Nanobody substitutions against a helical site on Predicted ORF

The target, a protein listed as Predicted ORF, presents a helical surface where nonpolar side chains lie among charged ones. The chemical problem for a binder is to exclude water from the nonpolar parts without burying charges that have no partner. All structures and binding effects described here are computed, not measured.

Target sequence: MARYMREDLRNDLKGINEVAKERGKVTYLEAQGRNGYTGLDEYSSITNRCIRTIKCGTPKECLHAALEWAI

Starting nanobody (VHH): QVQLVETGGGLVQAGGSLRLSCAASGSTSSIFIYGWFRQAPGKEREFVATISPSFDSGYYADSVKGRFTISRDNGKNMVYLQMHSLKPEDTAIYYCAAFVGGDGSRGDYDFYWGQGTQVTVSS

Predicted complex (target, then binder):
């Protein structure tokens, strides 16, 4: 029985971010730990500063939001 | 360089079931995520389900939890979406998607869609 952890999300985000970059996005996503949940934040590729939080929740909920963001 | 072909769509009455299949071909060893999305007329494409090959039991949109199950046939490059208790609001074109990459080379990452399969749920 394997659970989808924040570290798995971070690994998948590497690929998702590369797909987004190839399709012309100038932002990227990072997963951050919170008190009992994961925050999925969008950063400017130009400034490396956080622009907004896309999703807060479980790593799987954040994966869902990341996939929608990338397409 | 990945081709995705969806099959199994059709017309079904509310409460019915369908099983969608997605066959992946080409450079499939680099696929790191499969997903199902759908698009109803006049609406934006929306997420339905996703599965990771190694450590994931599937993840679902709230609107389909408990009714739909995503699964993968290891070694055959097949992904399935089993749909039960179908409702008219499930009517849409269903697309299989694959996210590709992971060998570390720039330009190797992309995502691919199939052509879609129509699911129509009548009341």

Numbering runs sequentially along each chain and follows no antibody scheme. Every substitution is in the binder, whose variable loops are CDR1, CDR2 and CDR3. Each trial modifies the best design so far, called the reference.

Trial 1. One would expect Phe111 to Thr, in CDR3, to weaken binding relative to the starting design. A small polar side chain replaces an aromatic ring, but neither design can be placed reliably on the target, so contacts offer no explanation. The start remains the reference.

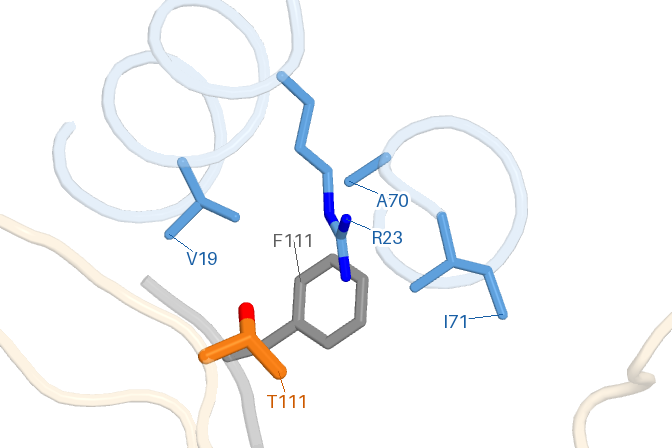
Phe111 to Thr, with the old side chain gray, the new one orange, and target Val19, Arg23, Ala70 and Ile71 blue. The close-ups each come from a single predicted structure, whose polar contacts are dashed; the discussion ignores those that don't recur across predictions.

Trial 2. According to the structural model, Thr50 to Pro in CDR2 with Tyr109 to Trp in CDR3 greatly increases binding. The binder now takes a defined position, with Pro50 against target Leu67 and Trp109 across target Gly15, Glu18 and Val19. Glycine leaves room on a helix that a broad indole ring may fill, though neither substitution can be credited separately. Both are carried forward.

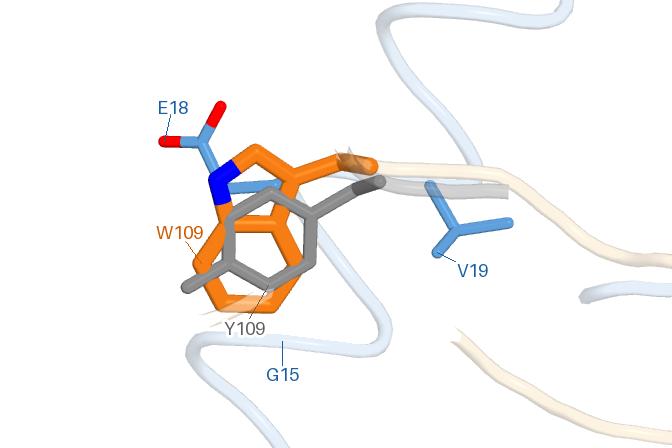
Tyr109 to Trp beside target Gly15, Glu18 and Val19.

Trial 3. With Asp110 to Ser and Phe111 to Tyr in CDR3, the binder is predicted to hold the target less firmly. Asp110 forms a salt bridge with target Arg23, whereas serine only grazes that residue and Val19. Tyr111 retains phenylalanine's packing on target Ile71, hydrogen bonds to its backbone, and adds contacts with target Val19 and Arg23. Despite those additions, either change could be responsible, and neither is kept.

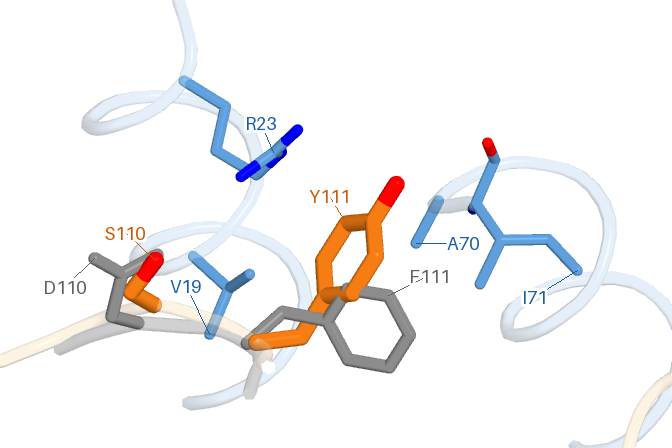
Phe111 to Tyr and Asp110 to Ser near target Val19, Arg23, Ala70 and Ile71.

Trial 4. The Phe32 to Lys variant, altered in CDR1, is expected to bind far more weakly than the reference. Phe32 rests on target Gly15 and Ile16, and with lysine the binder has no dependable placement. This nonpolar patch probably cannot compensate a charge for losing its surrounding water.

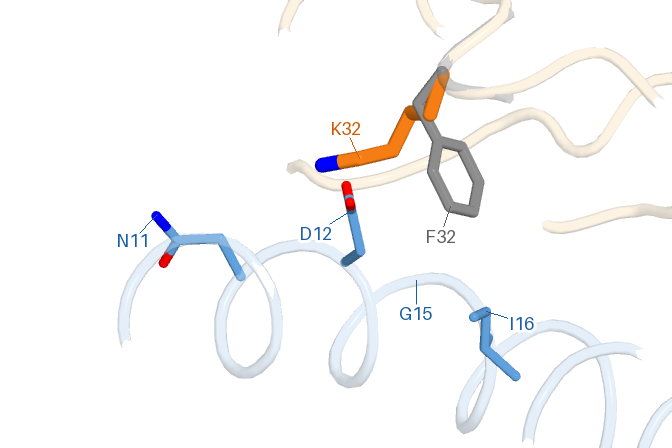
Phe32 to Lys, with the variant laid onto the earlier design's pose, near target Asn11, Asp12, Gly15 and Ile16.

Trial 5. In the model, Tyr59 to Asn in CDR2 with Phe99 to Tyr in CDR3 sharply decreases binding. In the reference, Tyr59 lies along target Lys60, Glu61 and His64, and Phe99 covers target Val19, Leu67 and Ala70. The variant's position is uncertain. Removing one ring, pushing a hydroxyl into a nonpolar patch, or both could account for this.

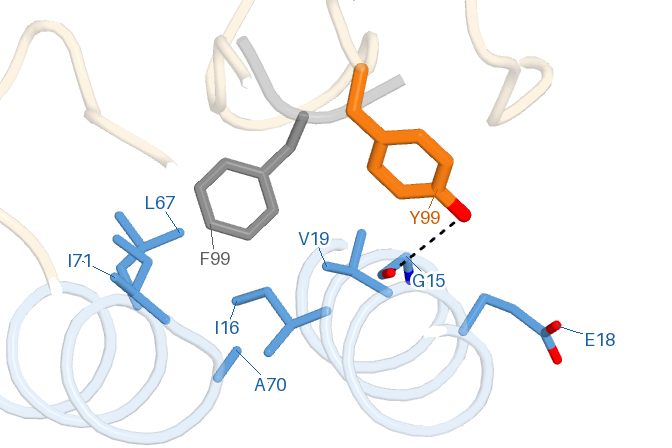
Phe99 to Tyr among target residues including Val19, Leu67 and Ala70.

Trial 6. With Asp110 to Glu and Phe111 to Gly, the predicted hold is much weaker. The reference pairs with target Arg23 and touches Ile71 here, while the variant finds no settled position. Glutamate preserves the charge and glycine removes a whole side chain, making glycine the likelier cause, although this trial cannot separate them.

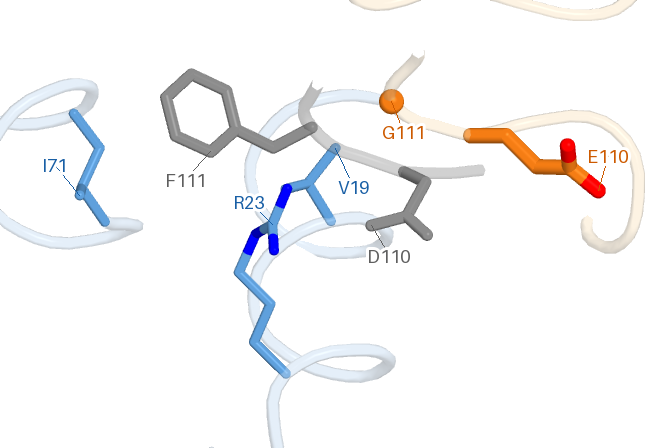
Phe111 to Gly and Asp110 to Glu beside target Val19, Arg23 and Ile71.

Trial 7. One would expect the Asp108 to Lys variant, altered in CDR3, to bind more tightly than the reference. Aspartate makes no consistent contact, while lysine just reaches target Glu22, and binder Phe32 gains packing on target Val19. A positive charge plausibly suits this acidic neighbor even without close contact. Lys108 joins the reference.

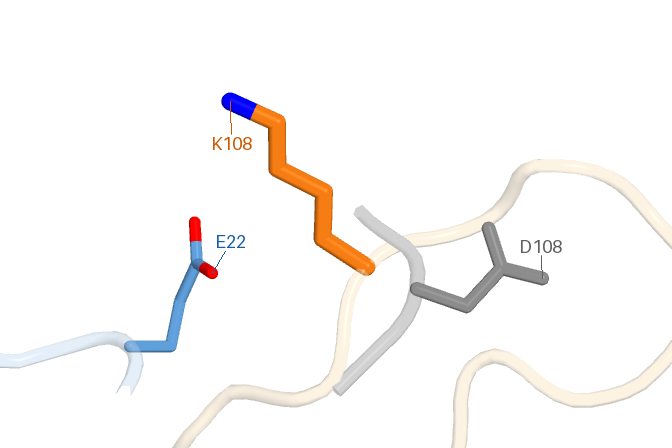
Asp108 to Lys beside target Glu22.

Trial 8. According to the model, Phe111 to Gly alone greatly decreases binding. Without the ring that meets target Ile71, the binder cannot be positioned with confidence. Lost nonpolar contact or a more flexible loop may explain it, and glycine could suffice to explain trial 6.

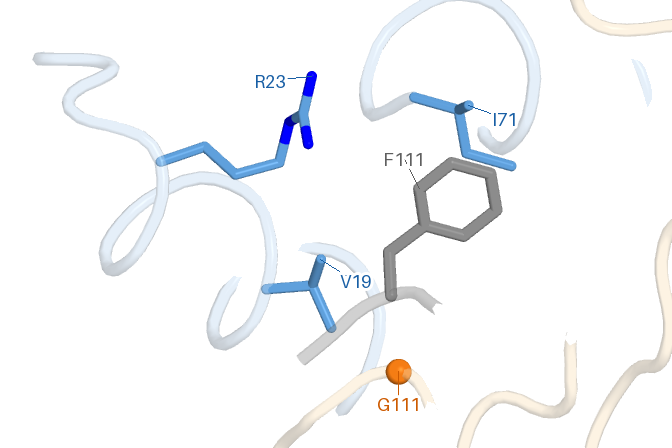
Phe111 to Gly near target Val19, Arg23 and Ile71.

Trial 9. With Phe99 to Leu and Trp109 to Phe, the binder is predicted to hold far less firmly. Leu99 still meets target Leu67 but gives up Val19 and Ala70, and binder Phe32 also loses target Val19. Phe109 keeps tryptophan's target partners, Gly15, Glu18 and Val19, so the contacts point tentatively to position 99.

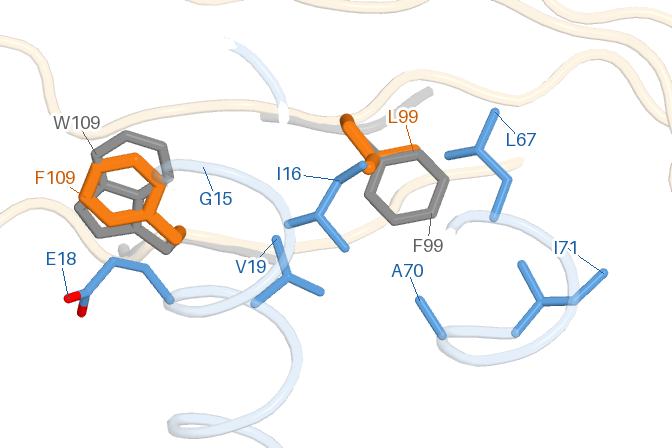
Trp109 to Phe and Phe99 to Leu near target Gly15, Glu18, Val19, Leu67 and Ala70.

Trial 10. Phe99 to Leu by itself is expected to bind much more weakly than the reference. Its packing again shrinks to target Leu67, and new contacts from binder Ser54 to target Tyr4 and Asp8 do not compensate. Leucine is hydrophobic but apparently lacks the reach to span target Val19, Leu67 and Ala70.

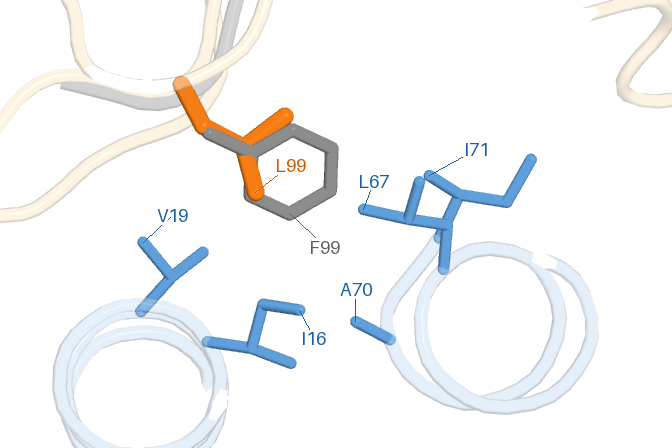
Phe99 to Leu among target Ile16, Val19, Leu67, Ala70 and Ile71.

Trial 11. In the model, Tyr59 to Arg strongly decreases binding. Tyrosine's packing on target Lys60, Glu61 and His64 gives way to no lasting contact. Two framework hydrogen bonds also disappear, from binder Arg45 to the target Ile71 backbone and from the binder Phe47 backbone to target His64. The ring may help seat the whole binder.

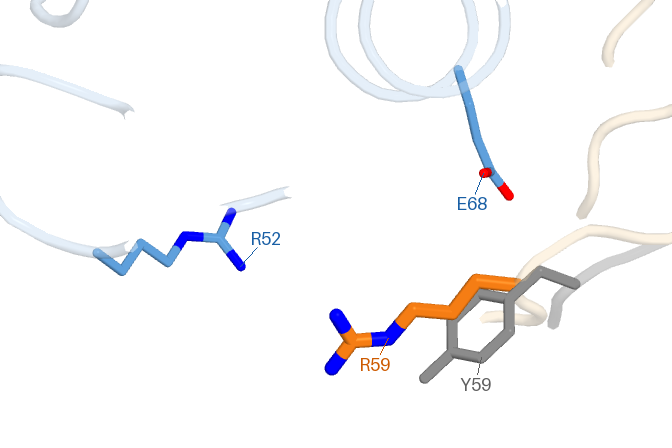
Tyr59 to Arg, with the old binder laid onto the new pose, near target Arg52 and Glu68.

Trial 12. With Phe55 to Pro in CDR2, the modelled binder holds less firmly. Phenylalanine nestles against target Tyr4, Lys60 and Leu63, whereas proline only brushes target Ala2 and is probably too compact to replace it. Binder Lys108 gains packing on target Glu22, but binder Phe37 loses target Ile71.

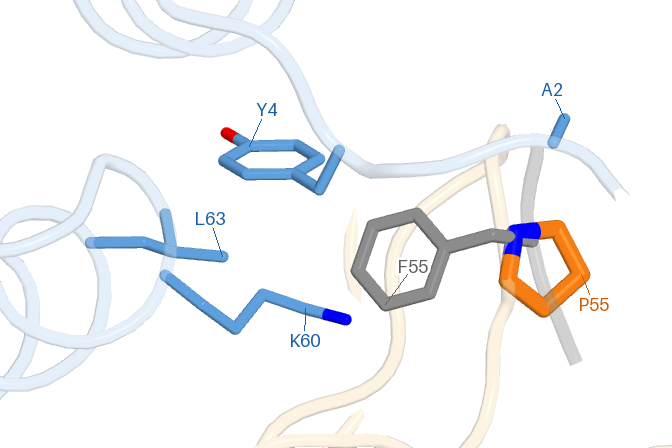
Phe55 to Pro beside target Ala2, Tyr4, Lys60 and Leu63.

Trial 13. One would expect Trp109 to Leu to weaken binding. Tryptophan covers target Gly15, Glu18 and Val19, while leucine merely skims Glu18, Val19 and Glu22, suggesting that this stretch suits a flat ring. Binder Phe32 trades target Val19 for Asp12, and binder Ile33 and Ser54 gain target Leu63 and Tyr4 respectively, without making up the loss.

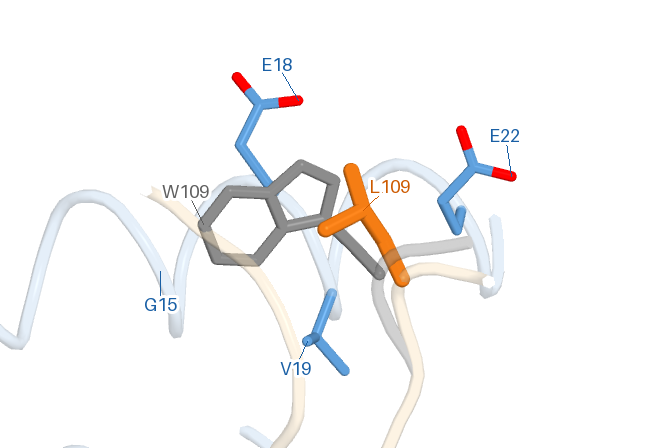
Trp109 to Leu near target Gly15, Glu18, Val19 and Glu22.

Trial 14. According to the model, Tyr59 to Trp decreases binding. Both rings lie against target Lys60, Glu61 and His64, so the contacts do not explain the difference.

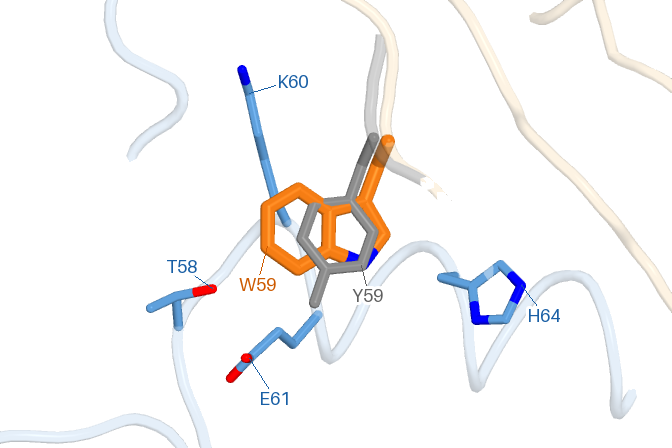
Tyr59 to Trp beside target Thr58, Lys60, Glu61 and His64.

Trial 15. With Asp110 to Arg, the binder is predicted to hold about as firmly. The salt bridge to target Arg23 disappears, and Arg110 only grazes target Val19. Binder Phe32 loses that valine, and binder Arg45 comes near the like charge of target Arg23. The bridge therefore seems dispensable, though the reference keeps Asp110.

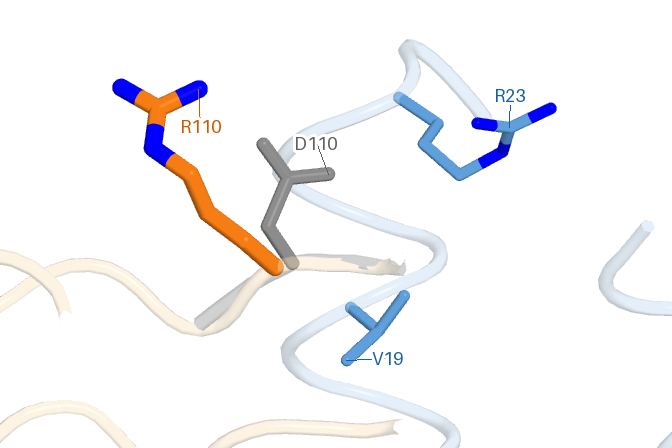
Asp110 to Arg near target Val19 and Arg23.

Trial 16. The Phe111 to Leu variant is expected to bind more tightly than the reference. Leucine keeps the contact with target Ile71, adds packing on target Arg23, and hydrogen bonds to that arginine through its own backbone. Binder Lys108 also settles against target Glu22. The branched side chain may let the loop sit closer while preserving nonpolar contact. Leu111 is kept.

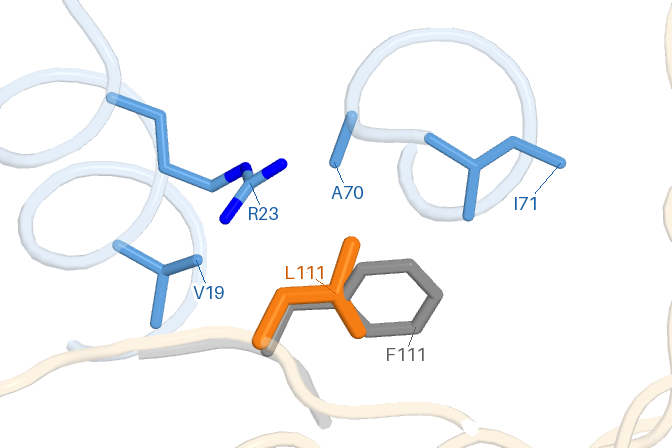
Phe111 to Leu beside target Val19, Arg23, Ala70 and Ile71.

The best design combines Thr50 to Pro, Asp108 to Lys, Tyr109 to Trp and Phe111 to Leu. It is predicted to bind far better than the start, with a confidently modelled interface.

Final sequence: QVQLVETGGGLVQAGGSLRLSCAASGSTSSIFIYGWFRQAPGKEREFVAPISPSFDSGYYADSVKGRFTISRDNGKNMVYLQMHSLKPEDTAIYYCAAFVGGDGSRGKWDLYWGQGTQVTVSS

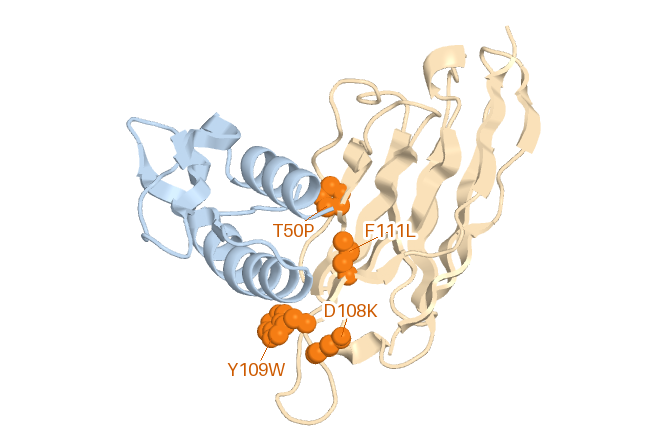
The final complex, with the target pale blue, the binder pale orange, and side chains that differ from the start as orange spheres.

The predictions favor a binder that covers the target's helices with well-matched rings: Phe32 on target Gly15, Ile16 and Val19, Phe99 across target Val19, Leu67 and Ala70, and Trp109 on target Gly15, Glu18 and Val19. In CDR2 they favor Phe55 by target Tyr4 and Leu63, and Tyr59 along target Lys60, Glu61 and His64. Binder Pro50 and framework Phe37, Arg45, Phe47 and Trp113 also make contact, though their individual contributions are untested.

In CDR3, the predictions also favor a medium-sized nonpolar side chain at 111 and a positive one at 108, where lysine ends up in a salt bridge with target Glu22. Position 110 tolerates charge reversal. The changes to avoid are a positive charge at 32 or 59, tryptophan at 59, proline at 55, leucine at 99 or 109, and glycine or threonine at 111.